Tuning a minibinder against a Catenulispora cupin

The binder covers a mixed surface of loops and strands on a cupin from unclassified Catenulispora. It includes a proline-rich loop, a strand bearing a tryptophan and a glutamate, and a group of aromatic residues that meets the binder's tail. The binder is a 68-residue miniprotein with three helices.

Target sequence: MSYPPPRYLADRGEASATFRTVATDPELAIGDRSRVSLLSTGATTDGLYGLYRWDLLPAAPEPTPANTGHYHRTFSEAFYILDGTVALYDGTTWREATPGDYLFVPPGGIHSFANPSGAPASMLVLFAPGAPREPYFEELAAIRAEGRELSPGEWDELYARHDQYRA

Starting binder sequence: SDSEEELEELLREREKELYKDKKKASKKDAAKLFAKFWKRLLDMQDSTDDEELKKIFNEFLGKYEDQV

The predicted pose of the binder on its target:
């Protein structure tokens, strides 16, 4: 087994790292429940990965019908808890996750999350390879901001455009 | 089964209680009410080894999942 072909071919290194402080505001607000920081995207990593900080606000959400998690076909996903408590679903069990806890989801893996703790929480969410998740997050943000109510079929069409399928 | 029906009825009753109390509460207090509701259901899920009862809990809790 060997390292993959080089992605950098020049004879000398370069100053190309980017730095982001935690004080930088999240780029997206999805309803009243989530703030999303775009730390690395599929576009900025040339498809290698996407990494996001997900700030989960306390909420008393309204129920939605028949949700049992979802899965993706083109990428894996991972969750790493930074602060507070996040509920994670692994396709069989909901469990509370606390700082340092980790969930790996291969393609096809049923999963979901929530913040039912009554307090703020945060986590890292990793996609590998770097799927174009920003258009999906932006659509969710717009739907919530506009107060739109989508039918179940409209949700399924939205999900399928973004490699997301109900379990 | 009778135990599955009893659980579904209990979950509906807990949900009704949550909605009644939530309508009277501030946003902060409503989140605390939801947290108590969730924790009780999670504890009940953890107290059973019955796979069919666990599925009922998972589906019910999943109604409140976040979307990503």
């Amino acid at each position: 087994m060997s390292y993959p072909p080089p992605r950098y071919l020049a004879d000398r290194g370069e100053a190309s790292a980017t730095f982001r402080t935690v004080a930088t505001d999240p780029e997206l607000a999805i309803g009243d429940r989530s703030r999303v920081s775009l730390l690395s995207t599929g576009a900025t990593t040339d498809g290698l990965y996407g990494l996001y900080r997900w700030d989960l606000l306390p909420a008393a959400p309204e129920p939605t019908p028949a949700n049992t998690g979802h899965y993706h076909r083109t990428f894996s996903e991972a969750f790493y808890i930074l602060d507070g408590t996040v509920a994670l679903y692994d396709g069989t069990t909901w469990r509370e996750a606390t700082p340092g806890d980790y969930l790996f989801v291969p393609p096809g893996g049923i999963h979901s999350f929530a913040n039912p703790s009554g307090a703020p929480a945060s986590m890292l969410v990793l996609f590998a390879p770097g799927a174009p998740r920003e258009p999906y997050f932006e659509e969710l943000a717009a739907i919530r901001a506009e107060g739109r109510e989508l039918s179940p079929g409209e949700w399924d069409e939205l999900y399928a455009r973004h490699d997301q399928y109900r379990a | 089964s009778d135990s599955e029906e009893e659980l579904e009825e209990l979950l509906r009753e807990r949900e009704k209680e949550l909605y009644k109390d939530k309508k009277k509460a501030s946003k902060k207090d409503a989140a605390k009410l939801f947290a108590k509701f969730w924790k009780r259901l999670l504890d009940m899920q953890d107290s059973t080894d019955d796979e069919e009862l666990k599925k009922i809990f998972n589906e019910f809790l999943g109604k409140y999942e976040d979307q990503v």

Every structure and binding effect here is a computer prediction, not a measurement.

At the start, binder helix 1 meets the target loop at A60, E62 and P63. Helix 2 runs from that loop to target W94 and E96, helix 3 touches both the loop and W94, and the tail reaches target R33 and F113. All mutations are in the binder. Each mutant is built on and compared with the working design, the highest-ranked sequence so far.

What does A31I do in helix 2? It gives a large predicted loss. Binder A31 rests against target P58 and A59, but the isoleucine mutant cannot be placed reliably on the target, so there are no new contacts to explain the result. The starting sequence remains the working design.

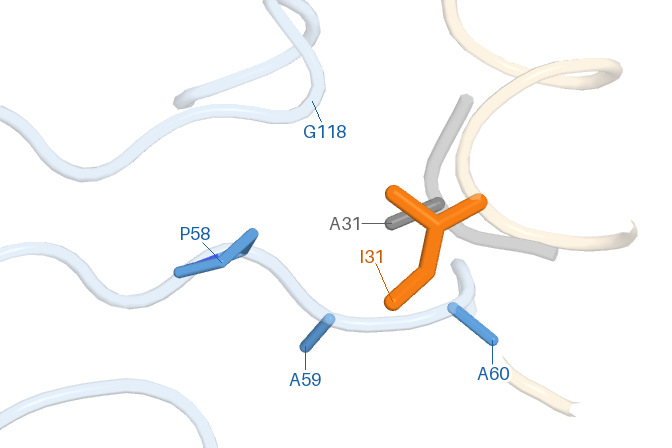
A31I is shown near target P58, A59, A60 and G118, with the old side chain in gray, the new one in orange and target residues in blue. Each close-up shows one of several predicted models, with close polar atoms joined by dashes; the description keeps to bonds found in a majority of the models.

What if A31I comes with K22M and E65S? The mutant ranks about level with the working design and is set aside. In helix 1, methionine gives up the lysine's salt bridge to target E62 and its hydrogen bond to the A60 backbone. Binder I31 touches target P58, A59 and now G118, so isoleucine can fit here. In the tail, S65 keeps target W94 and S112 but lets go of N67 and G69. Gains and losses may be cancelling.

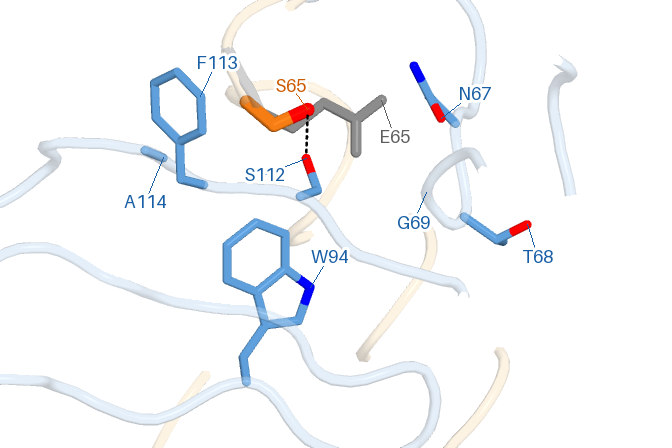
E65S is shown with target N67, G69, W94 and S112.

How do Y19A, E59V and D66Q fare together? They rank far lower and are dropped. In the working design, binder Y19 leans on target P63, E59 only grazes the target, and D66 pairs with target R33 while bonding backbone to backbone with F113. The mutant has no dependable bound structure. Removing the ring or the charge facing R33 could be costly, but neither is tested alone here.

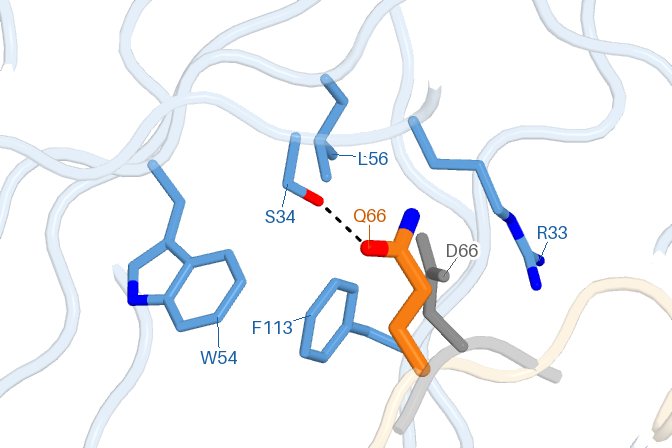
D66Q is shown with target R33, W54 and F113.

What comes of E9K, N58V and E65S? This mutant outperforms the working design in silico and replaces it, carrying all three mutations forward. Binder position 9 makes no lasting target contact either way. In helix 3, V58 loses the asparagine's hydrogen bond to the target T92 backbone but stays against Y89, whose ring may suit a nonpolar neighbor. Binder S65 remains on target W94 and hydrogen bonds to N67 and S112, while binder K54 gains a bond to target T93. No single mutation can be given the credit.

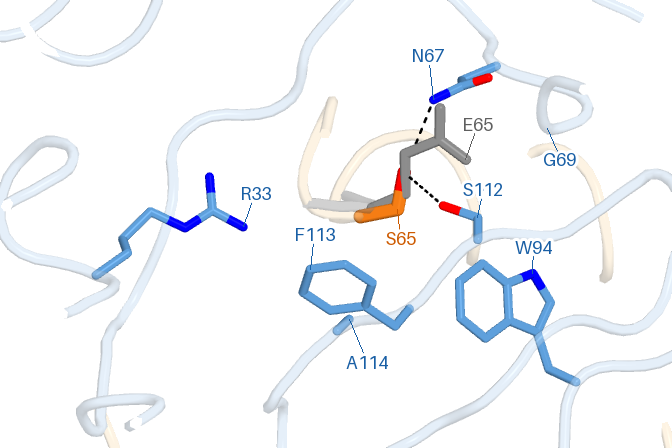
E65S is shown among target R33, N67, W94 and S112.

Where do A35E, Q45E and K63S leave the design? They bring a large predicted loss and are not kept. Binder E35 adds a hydrogen bond to the target G118 backbone, but E45 loses the one to the W94 backbone, perhaps because glutamate lacks glutamine's amide donor. Binder S63 loses the lysine's hold on target P63 and T64, and binder K22 parts from target E62. Any of these losses could contribute.

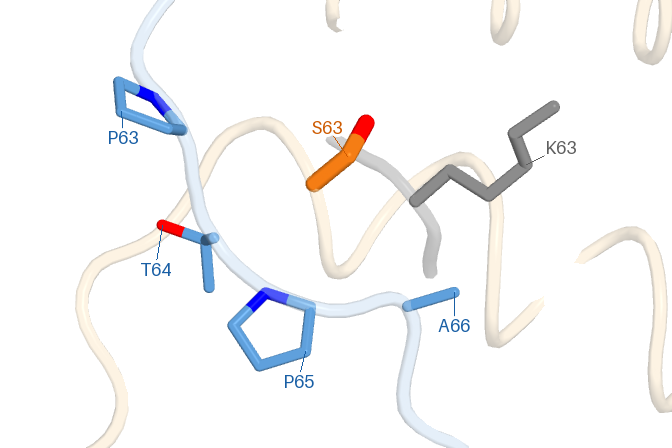
K63S is shown beside target P63, T64, P65 and A66.

What is the effect of A30D? The mutant ranks lower, so alanine stays. Both residues at this helix 2 position only brush target A60, and their own contacts explain little. Binder K22 loses its contacts with A60, however, which suggests that the added charge disturbs how neighboring residues meet the loop.

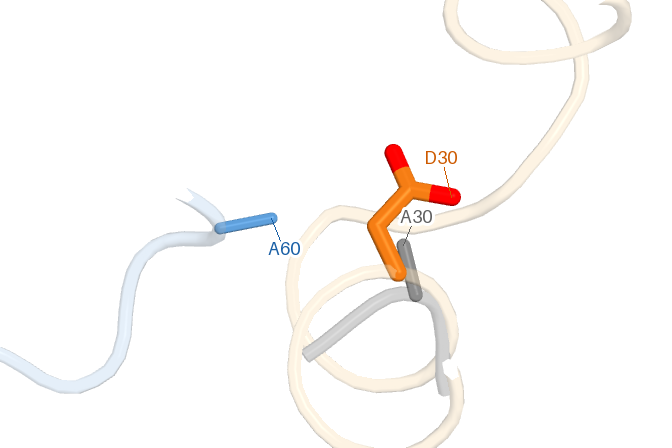
A30D is shown next to target A60.

Does K63R, at the end of helix 3, make a difference? It yields a predicted gain and joins the working design. Like lysine, arginine lies against target P63 and hydrogen bonds to T64 through its backbone. The new contacts arise elsewhere: binder E15 meets target P63, binder K27 pairs with target D32, and binder E59 touches target T68. A few others lapse, so the benefit may be indirect.

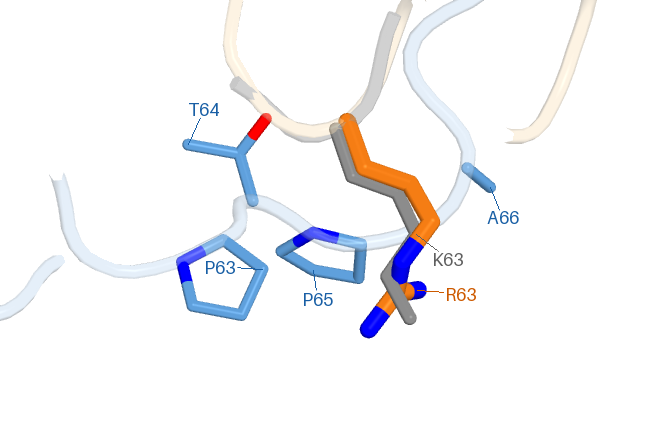
K63R is shown with target P63, T64, P65 and A66.

How does a mutant with E52A, L61M and Q67N compare? Its rank is essentially unchanged, and the working design stands. Binder position 52 has no steady partner, and M61 covers target W94 as leucine does. Binder Q67 has by now settled against target H70 and S112, and the shorter asparagine keeps those hydrogen bonds while losing target N67. Similar chemistry seems to do a similar job.

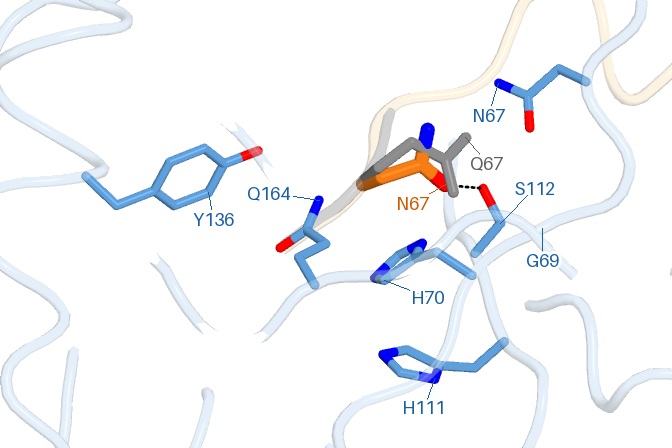
Q67N is shown among target N67, H70, S112, Y136 and Q164.

What happens with R63Q? It underperforms in silico, and arginine is retained. Glutamine still touches target P63 and keeps the backbone pairing with T64, but a further hydrogen bond from its backbone to T64 disappears. So does the bond from binder Y19 to the target P61 backbone. A longer, positively charged side chain may seat the binder better along this loop.

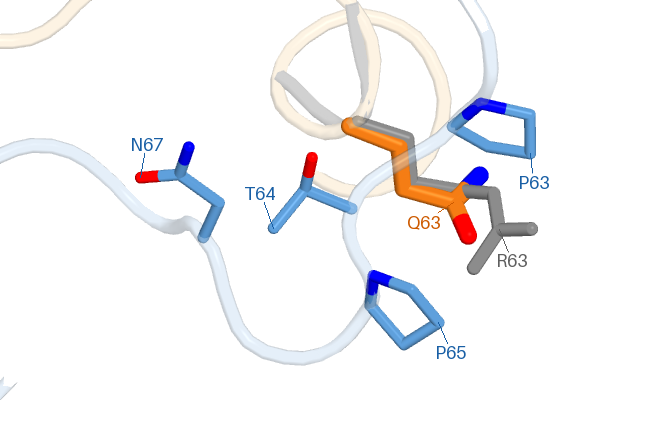
R63Q is shown with target P63, T64, P65 and N67.

How does helix 2 respond to K27Q, F34M and K39H? The result is a predicted loss, and none is kept. Binder Q27 cannot form the salt bridge to target D32, and H39 replaces the one to target E96 with a hydrogen bond and packing. The ring of binder F34 spans target A60, P61 and P116, whereas methionine reaches only P61. Lost charge pairing and reduced coverage are both plausible causes.

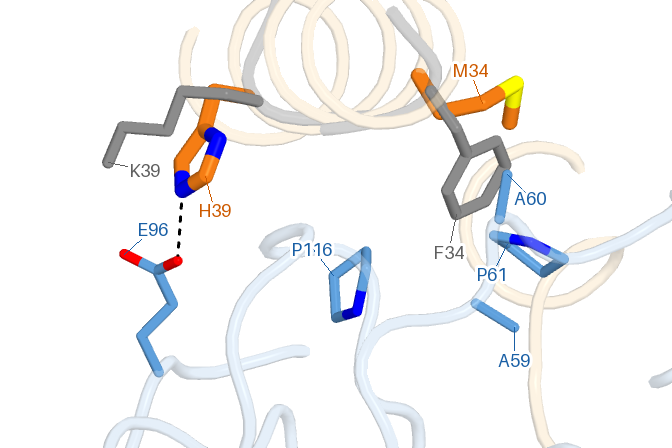
F34M and K39H are shown with target A60, P61, E96 and P116.

What do Y19F, R63M and S65R do in combination? They underperform by a wide margin in silico and are discarded. Binder Y19 lies along target P61 to P63 and bonds to the P61 backbone, while phenylalanine, lacking the hydroxyl, makes no steady contact. Binder M63 keeps its backbone bonds to target T64 but shifts from P63 to A66. Although binder R65 adds contacts with target N67 and S112, a looser fit on the proline-rich loop may outweigh them.

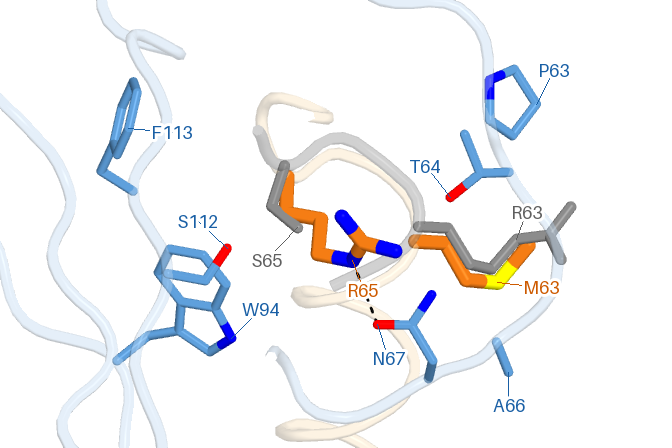
S65R and R63M are shown with target P63, T64, A66, N67, W94 and S112.

And Y19L by itself? It ranks about the same, so tyrosine stays. Leucine keeps only the contact with target P63, while binder K22 picks up a hydrogen bond to the target P61 backbone. The tyrosine hydroxyl thus appears dispensable, which cautions against blaming it for the previous result.

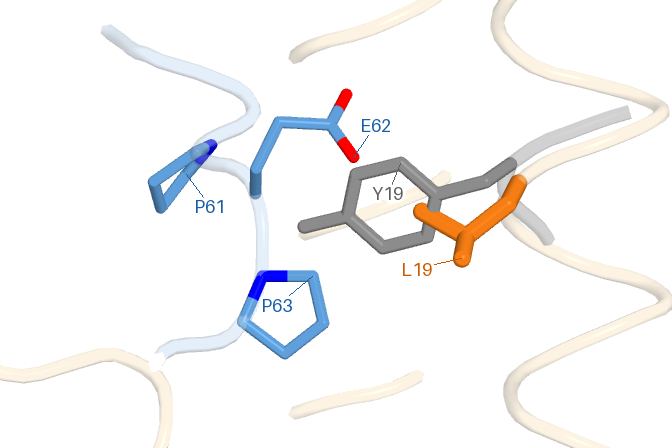
Y19L is shown beside target P61, E62 and P63.

What follows from K27R, A35M and Y64R? The mutant ranks far lower and is left behind. Binder R27 keeps the positive charge but not the salt bridge to target D32, and M35 touches target S117 as alanine does. Binder R64 stays on target P61 and P63 and even adds hydrogen bonds, but binder Y19 and K22 lose theirs to the same loop. An aromatic ring may suit these prolines better, though the contacts single out no cause.

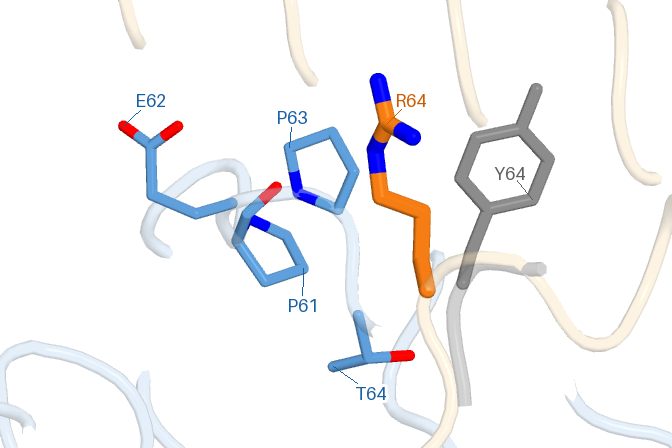
Y64R is shown with target P61, E62, P63 and T64.

How does A31I behave in the present working design? Here it ranks higher and is carried forward. Isoleucine keeps alanine's contacts with target P58 and A59 and extends to G118, plausibly filling space between two loops. Binder K54 also regains its bond to target T93. The same mutation gives a large predicted loss in the starting sequence, so its value seems to depend on the rest of the binder, for reasons the contacts do not reveal.

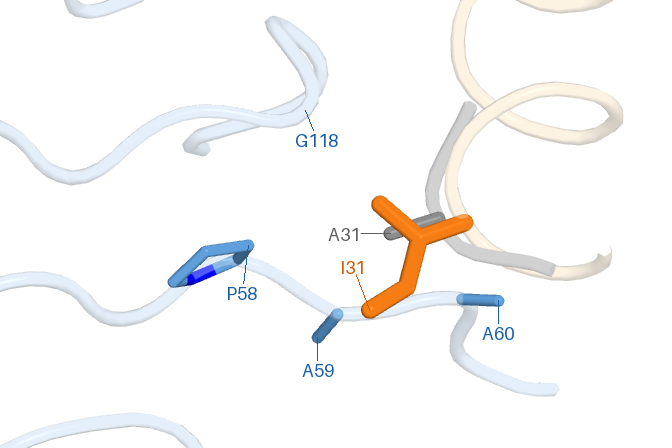
A31I is shown with target P58, A59, A60 and G118.

What does K54L change in helix 3? It causes a large predicted loss, and lysine is kept. Binder K54 lies against target T93 and hydrogen bonds to it, whereas the shorter, nonpolar leucine finds no steady partner. Farther off, binder K22 and F34 lose contacts with target A60. Lysine's reach and polar tip probably help hold the binder in position.

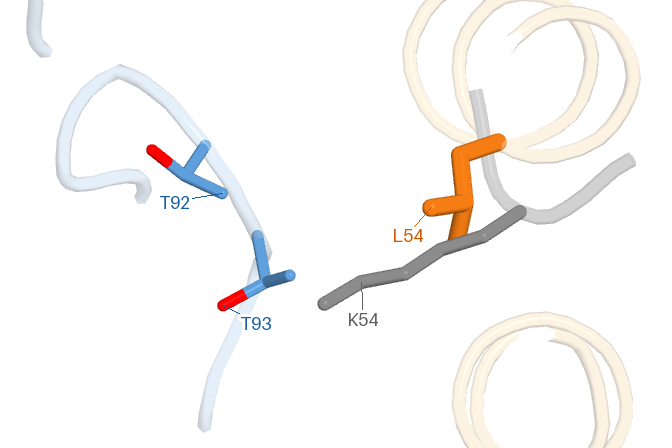
K54L is shown near target T92 and T93.

What about Q45R in helix 2? It ranks far lower, so glutamine remains. Binder Q45 fits against target T93 and W94 and bonds to the W94 backbone, while arginine only skims them. Binder L42 also leaves W94, and binder K39 loses its salt bridge to target E96. Arginine can donate hydrogen bonds, so its size or charge is the likelier problem.

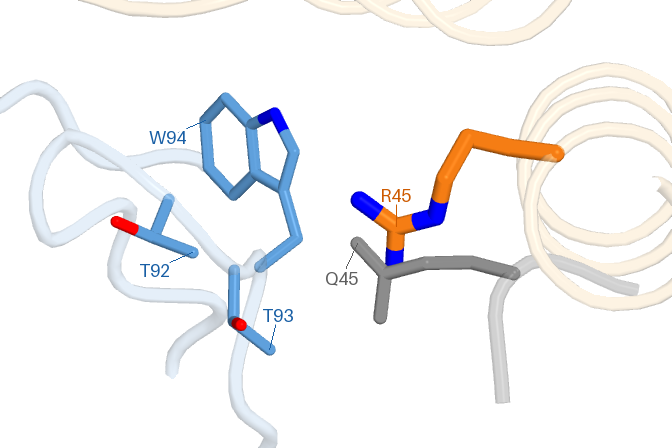
Q45R is shown with target T92, T93 and W94.

The best design overall carries E9K, A31I, N58V, K63R and E65S. It ranks far higher than the start, and its interface is predicted with confidence.

Final binder sequence: SDSEEELEKLLREREKELYKDKKKASKKDAIKLFAKFWKRLLDMQDSTDDEELKKIFVEFLGRYSDQV

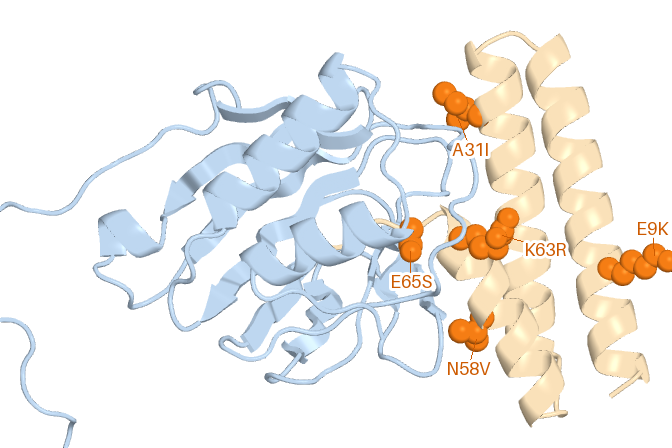
The final complex is shown with the target in pale blue, the binder in pale orange and the side chains that differ from the start as orange spheres.

What, then, does this target want from a binder? Along its proline-rich loop, the predictions favor arginine at binder position 63 over lysine or glutamine, and isoleucine at 31 once the other retained mutations are present. They also favor designs that keep the rings of binder F34 and Y64, though neither is varied alone. Binder K22 supplies a charge partner for target E62, and position 19 accepts tyrosine or leucine.

Around target Y89, T93, W94 and E96, the favored binder has nonpolar side chains at 38, 42, 58 and 61, bordered by glutamine at 45 and lysines at 39 and 54. Single mutations support Q45 and K54 most clearly. Its tail has a small polar residue at 65, aspartate at 66 facing target R33, an amide at 67 and valine at 68 among the target's aromatic rings, choices that rest on modelled contacts and, where varied, on combined mutations.

The predictions argue against aspartate at binder position 30, arginine at 45, leucine at 54 and glutamine at 63. More broadly, they favor preserving the fit to both the loop and the W94 strand, since several mutants add a local contact yet rank lower as contacts elsewhere slip.